Tuning a nanobody against a DRTGG domain

The target is a DRTGG domain-containing protein from an Erysipelotrichaceae bacterium: MKISELIEKTGFSLATRNLETEAEVTGVYCGDLLSWVMGRGEPGQAWITVQVHNNVIAVALLREFSCVIIADGAMVSEDLIQKAEEEQLVLIESKLPVYETAQKLNALGL

The starting nanobody is: EVQLVESGGGVVQPGGSLRLSCVASRIISRLKRMAWYRQTPGNQRDWLATIFPSLPDYYADSVKGRFTVSRDNAKNTVYLQMNSLRPEDTALYYCRDGIYGYWGQGTLVTVSS

Structure prediction before any mutation:
């Protein structure tokens, strides 16, 4: 499933509006502890987190996540968006809590 | 076309130091994120470190504290400073462009007495 299809079917908001959304999403990872994410994240996964620190971008790129979904309405700053766009990392926003955000993706077959 | 050329490899004794260079030979008015990997025969390439334009550098646990990445944007060059080298650091070392995924040809590092 492409990121563009994921956004369309969930109704989540694209934060990195200057980026293309054609990459494939192959799974989902949920978690906020960066050391665990570094050990367990897999290429192509969409990463669901409430973390909004710049290290989110680095971890996502190192694990080769397809995108990051910032859940629970956590505030995504302009600086974070700009840095994510600079690194070509797609950020998406969900107002739903983490579990409900994951449920939406699971309903799409992820 | 993008070419990445690694250099600075050689033979060094255990405990020694080397500095590797990776020159981007054609492009880019500035470097983007770049990474260093290494490979032993019969194994997959192991990620070692990544340098970002505006984020902190990241290191694999196996080299953290011994290896340091740096860049010189005027020379389109990324460096890997390797200190306290061990025999298990013997490998072919590659740089990789983080945007397009291009690889260099590699530079050989041998750590032996």
């Amino acid at each position: 499933m492409k990121i563009s299809e994921l956004i369309e079917k969930t109704g989540f908001s694209l934060a990195t509006r200057n980026l293309e959304t054609e990459a494939e999403v192959t799974g989902v990872y949920c978690g906020d502890l960066l050391s665990w994410v570094m050990g367990r994240g897999e290429p192509g996964q969409a990463w669901i987190t409430v973390q909004v620190h710049n290290n989110v971008i680095a971890v996502a790129l190192l694990r080769e996540f397809s995108c990051v979904i910032i859940a629970d309405g956590a505030m995504v700053s302009e600086d974070l968006i700009q840095k994510a766009e600079e690194e070509q990392l797609v950020l998406i926003e969900s107002k739903l809590p983490v579990y409900e955000t994951a449920q939406k993706l699971n309903a799409l077959g992820l | 076309e993008v070419q990445l050329v690694e250099s600075g490899g050689g033979v060094v004794q255990p405990g020694g130091s080397l500095r590797l260079s990776c020159v981007a030979s054609r492009i880019i008015s500035r470097l983007k994120r770049m990474a260093w990997y290494r490979q032993t025969p019969g194994n997959q390439r192991d990620w070692l470190a990544t340098i970002f334009p505006s984020l902190p550098d990241y290191y694999a646990d196996s080299v953290k504290g011994r290896f340091t990445v740096s860049r010189d944007n005027a020379k389109n060059t990324v460096y890997l400073q390797m200190n306290s080298l061990r025999p298990e650091d013997t490998a072919l070392y590659y740089c990789r462009d983080g945007i397009y995924g291009y690889w260099g040809q590699g530079t050989l590092v041998t750590v032996s007495s």

Residues are numbered sequentially along each chain, not by an antibody scheme. The site pairs a hydrophobic patch, including the target's A58, L61 and L62, with its acidic helix residues E86 and E87 and the adjoining Q88. The binder's CDR2 lies across both parts, while CDR1 arginines R30 and R33 form salt bridges to the glutamates.

All structures and outcomes are computed, not measured, with each change in binding reflecting how a structure prediction model scores the interface. Each design is made from, and compared with, the best so far, called the parent.

1. What does T50G do to CDR2, where the binder's threonine packs against the target's L62? The design is superior by the score and becomes the parent. Glycine only grazes L62, but the binder's F52 now packs on it and W47 reaches the target's M38, although R33 loses its salt bridge to E87. Removing the side chain probably lets the aromatic neighbors settle onto the hydrophobic patch.

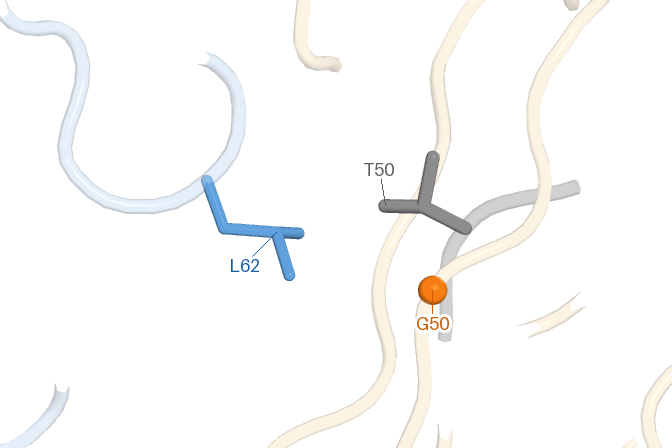
T50G beside the target's L62, with the old side chain in gray, the new one in orange and the target in blue. Dashes in these pictures mark polar contacts in a single prediction; the text goes by what most predictions agree on, which may be fewer bonds.

2. How do P53L and L55F fare together? In CDR2, the binder's P53 brushes the target's E87, and L55 packs on I57, A58, K83 and E87. By the score the pair is inferior, and the model finds no reliable placement. Lost proline rigidity or a bulky ring could be responsible, but the two cannot be separated.

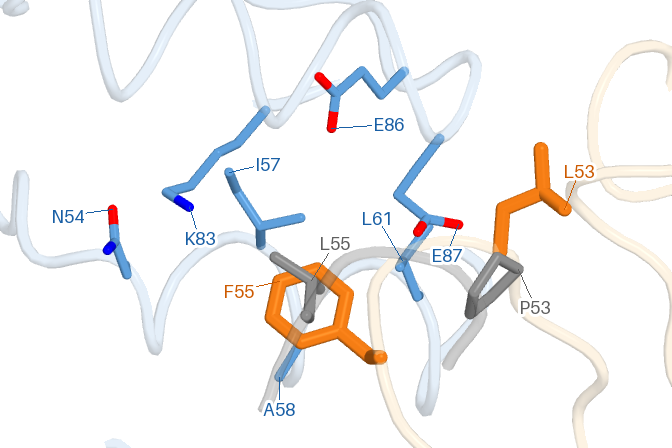
P53L and L55F among target residues including I57, A58, K83 and E87.

3. What about A35V with S54Y? The binder's A35 in CDR1 hardly meets the target's L62, while S54 in CDR2 hydrogen-bonds to E87, including through the backbone. This design is also inferior, with an uncertain binding position. Both mutations add bulk, so either might crowd the interface.

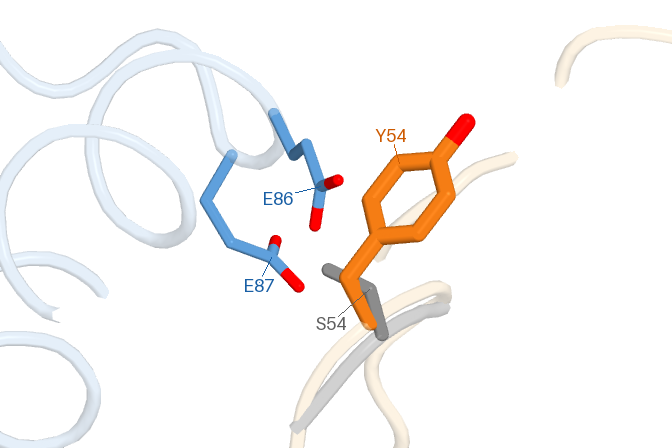
S54Y near the target's E86 and E87.

4. Does the shape of a side chain matter in L55I? The binder's leucine lies against the target's I57, A58, K83 and E87. Its isomer proves far superior by the score and is carried forward. The binder shifts: I55 packs on E87 and makes a backbone hydrogen bond to it, K32 and R33 pack on the target's Q88, and R33 moves its hydrogen bond from the backbone of E87 to that of Q88. Branching nearer the main chain seems to favor a different seating of the loop.

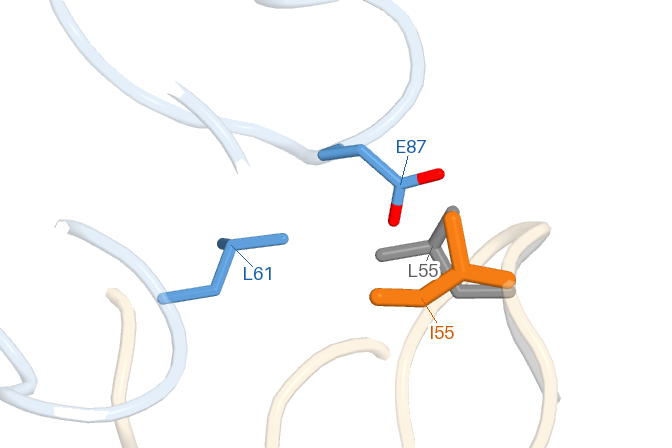
L55I with the target's L61 and E87, the old binder overlaid on the new pose.

5. What happens with G98E in CDR3, where the binder's glycine just skims the target's E64? The score marks it as far inferior. The glutamate packs on the target's L62, the pose moves, and K32 and R33 let go of Q88. A side chain here probably displaces the binder, and a negative charge may sit badly near E64.

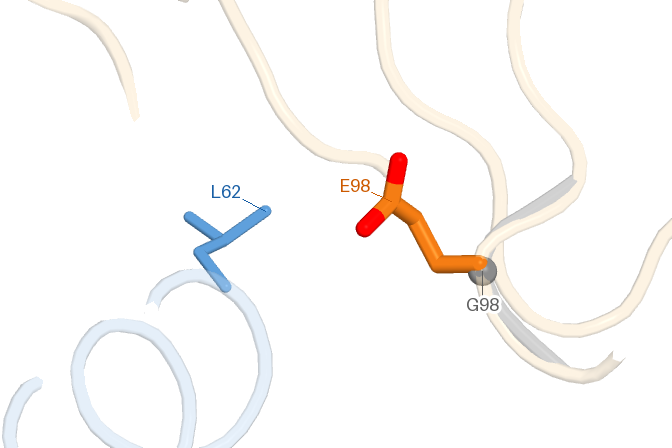
G98E with the target's L62, the old binder overlaid on the new pose.

6. How does F52L affect a CDR2 position that covers the target's L61 and L62? The result is far inferior, and no dependable pose emerges. Leucine is still hydrophobic, so the patch likely needs the broad, flat surface of the ring.

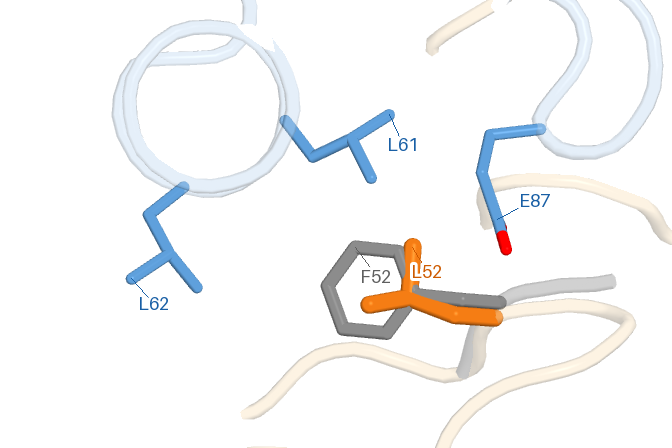
F52L with the target's L61, L62 and E87, the variant overlaid on the parent's pose.

7. What follows from R33Y plus I99V? The binder's R33 packs on the target's L61 and Q88 and bonds to the Q88 backbone, while I99 in CDR3 also rests on Q88. Together they are far inferior by the score. In a shifted pose, Y33 bonds to the L61 backbone and packs on L61 and L62, V99 has no lasting contact, and the binder's framework Y37 leaves the target's P43 and E64. Those losses may outweigh the new packing, though neither mutation is isolated.

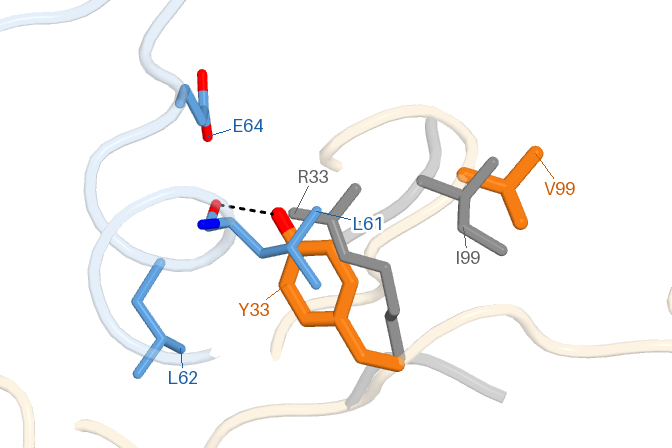
R33Y and I99V with the target's L61, L62 and E64, the old binder overlaid on the new pose.

8. Where does R96Y lead? This CDR3 arginine packs on the target's P43 and E64 and forms a salt bridge with E64. Tyrosine comes out far inferior. It offers E64 only a hydrogen bond, and the binder's Y37 loses both P43 and E64. Arginine's charge and packing appear to secure this corner of the site.

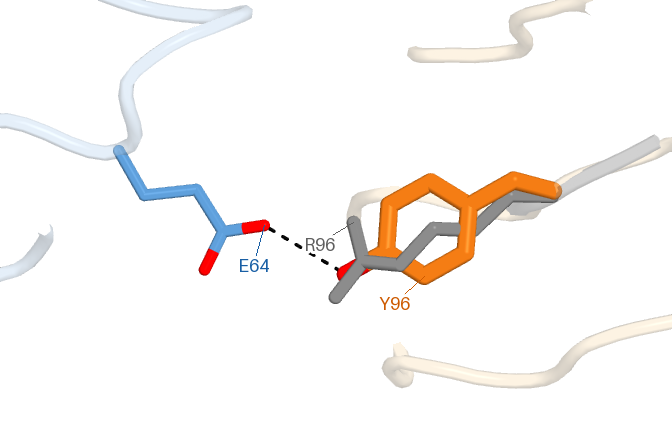
R96Y with the target's E64, the old binder overlaid on the new pose.

9. What is the effect of Y58V in CDR2, where the binder's tyrosine packs on the target's L62? By the score it is far inferior, and the model cannot place the binder with confidence. Valine may be too short to cover L62, and it also lacks tyrosine's polar tip.

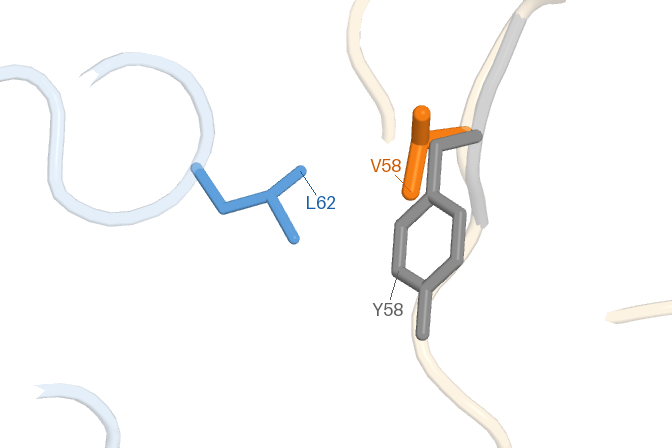
Y58V with the target's L62, the variant overlaid on the parent's pose.

10. How does R33P alone change CDR1, given the arginine's hold on the target's L61 and Q88? The design is far inferior and has no convincing pose. Proline cannot supply the long side chain or its hydrogen bond, and it may also distort the loop.

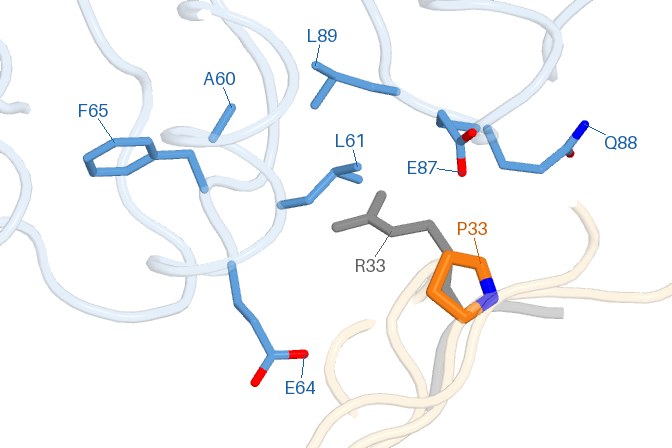
R33P among target residues including L61, E87 and Q88, the variant overlaid on the parent's pose.

11. What comes of combining S54V and Y100R? The binder's S54 hydrogen-bonds to the target's E87, and Y100 in CDR3 to its E20. The combination is superior by the score, and both mutations pass into the new parent. V54 keeps the backbone bond to E87 and packs on E86 and E87, R100 forms a salt bridge with E20, and the binder's W47 gains contact with E64. Packing along the glutamates' carbon chains and pairing opposite charges are both plausible gains, but neither can be credited alone.

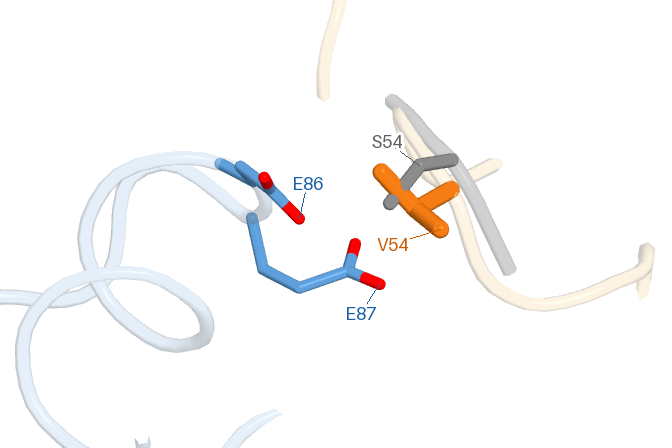
S54V beside the target's E86 and E87.

12. How does R33W work alongside P53I? The binder's R33 engages the target's L61 and Q88, and P53 rests on E87. The score rates this pair inferior. W33 packs on L61 and L62, and I53 packs on E87 with a backbone hydrogen bond, but the pose shifts and the binder's Y37 comes off P43 and E64. The echo of design 7 suggests, without proving, that a ring at 33 draws the binder toward L62.

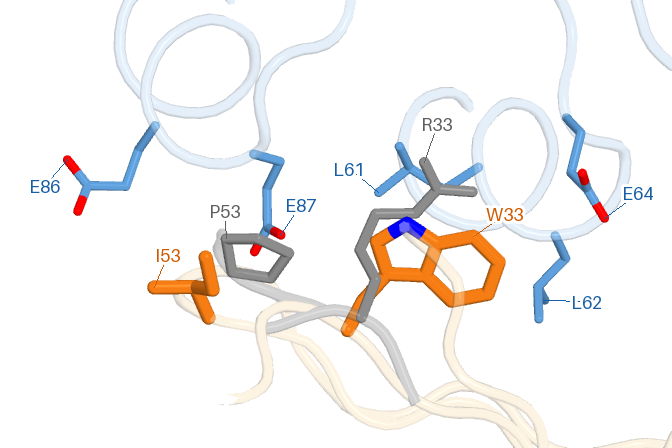
R33W and P53I with target residues including L61, L62 and E87, the old binder overlaid on the new pose.

13. Is R96K an even exchange for the binder arginine that packs on the target's P43 and pairs with E64? It is far inferior by the score. Lysine keeps the salt bridge but not the packing, and the binder's framework W103 loses P43 too. Charge alone seems insufficient, and arginine's flat guanidinium group probably supplies the fit.

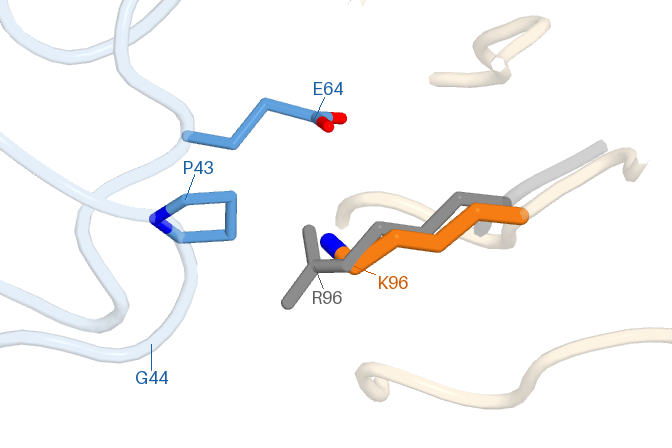
R96K with the target's P43, G44 and E64.

14. What does Y58H do where the binder's tyrosine meets the target's L62? The score is about level, so the parent stays. Histidine still packs on L62, although the binder's W47 loses E64. A smaller, polar ring can apparently do the same job.

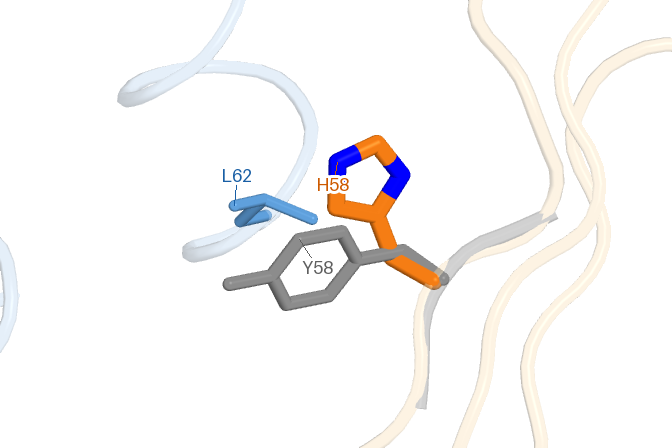
Y58H beside the target's L62.

15. Does S29T matter, at a CDR1 serine with no persistent target contact? The design roughly ties with the parent and is not kept. Threonine also stays clear of the target, so its extra methyl group likely has nothing to act on.

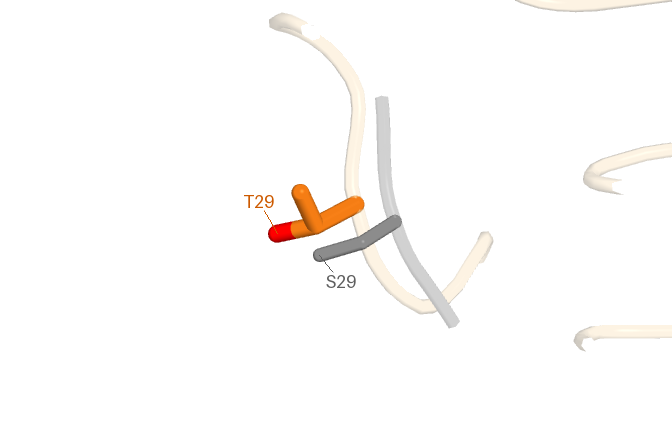
S29T, with no target residue close enough to show.

16. What about Y58F, which removes just the hydroxyl from the binder's ring on the target's L62? It is far inferior by the score, with no trustworthy pose. Since histidine is tolerated and valine is not, the position may need a ring with a polar group. The parent's contacts do not explain why, as they show only packing here.

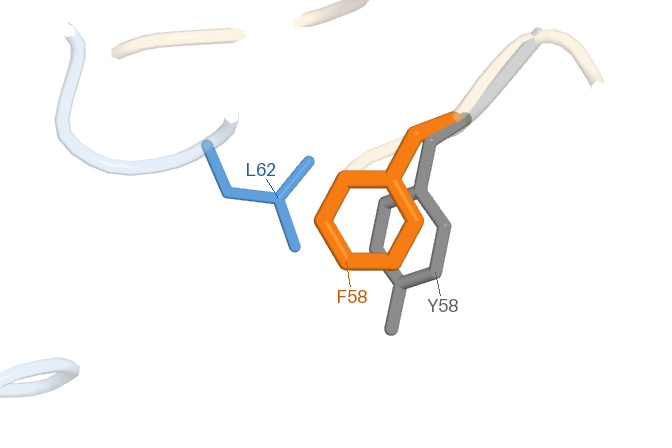
Y58F with the target's L62, the variant overlaid on the parent's pose.

17. How does I55L behave in the present parent, whose isoleucine packs on the target's L61 and E87 and makes a backbone bond to E87? The reversal is far inferior. Leucine returns to the target's I57 and A58, the pose shifts, and the binder's K32 and R33 release Q88. This mirrors design 4 and supports the idea that isoleucine sets the seating.

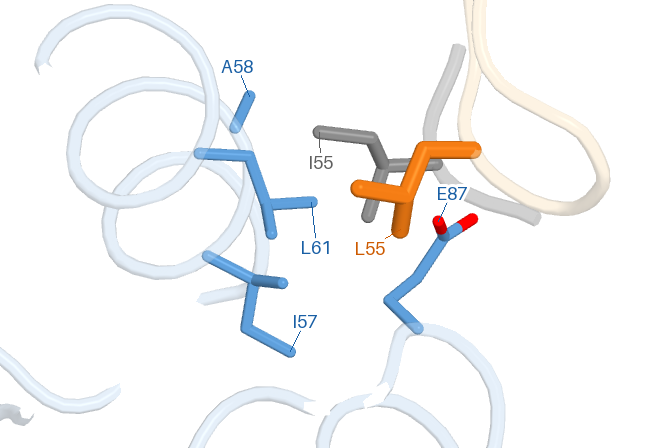
I55L with the target's I57, A58, L61 and E87, the old binder overlaid on the new pose.

18. What does G98N bring to the CDR3 glycine that lightly touches the target's E64? The score finds it far inferior, and the binder's placement becomes uncertain. A neutral side chain fares poorly just as an acidic one does, so the position probably needs glycine's small size or backbone freedom.

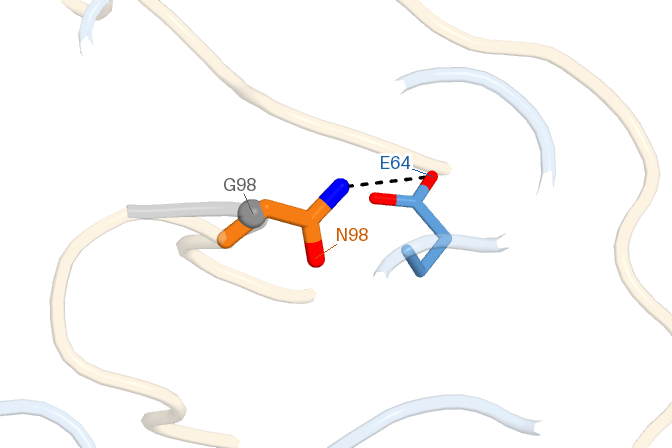
G98N near the target's E64.

19. Does D57N make a difference, at a CDR2 aspartate with no stable target contact? The score is essentially unchanged, and the parent stays. Asparagine makes no stable contact either, and the binder's W47 slips off the target's E64. The charge here seems to matter little.

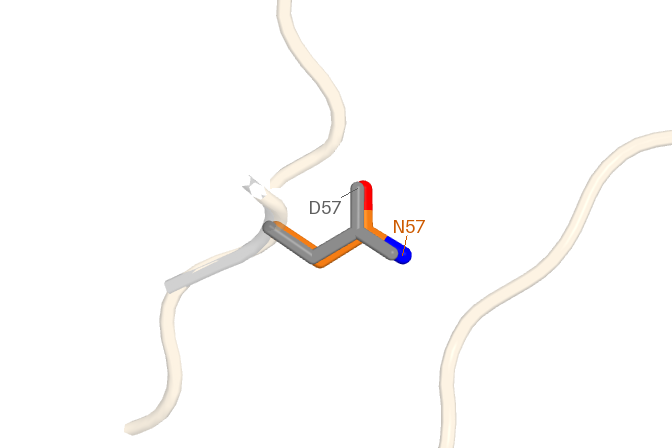
D57N, with no target residue near enough to draw.

The best overall is design 11, which carries T50G, S54V, L55I and Y100R. It is far superior to the start by the score, and its interface is predicted with confidence. Its sequence is: EVQLVESGGGVVQPGGSLRLSCVASRIISRLKRMAWYRQTPGNQRDWLAGIFPVIPDYYADSVKGRFTVSRDNAKNTVYLQMNSLRPEDTALYYCRDGIRGYWGQGTLVTVSS

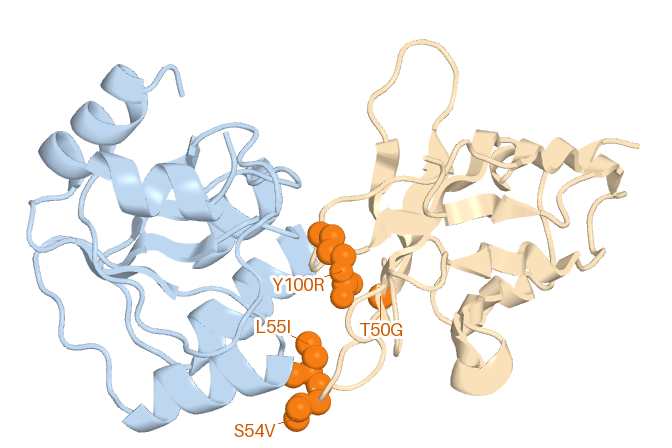
The final complex, with the target in pale blue, the binder in pale orange and side chains that differ from the start as orange spheres.

The predictions favor a binder that covers the target's L61 and L62 with aromatic side chains: W47, F52, and tyrosine or histidine at 58, with glycine at 50 apparently making room. At the target's E86 and E87, they favor compact branched residues and backbone hydrogen bonds, above all from I55, while the binder's K32, R33 and I99 hold Q88. The target's P43 and E64 are best met by arginine at 96, supported by framework Y37 and W103. V54 and R100, which pairs with the target's E20, are favored as a pair.

The predictions argue against leucine at binder positions 52 or 55, valine or phenylalanine at 58, proline at 33, lysine or tyrosine at 96, and glutamate or asparagine at 98. Large rings at 33 are also suspect, though seen only alongside other mutations. Conservative changes at 29 and 57 make little predicted difference, but at the interface even a close chemical relative can be costly.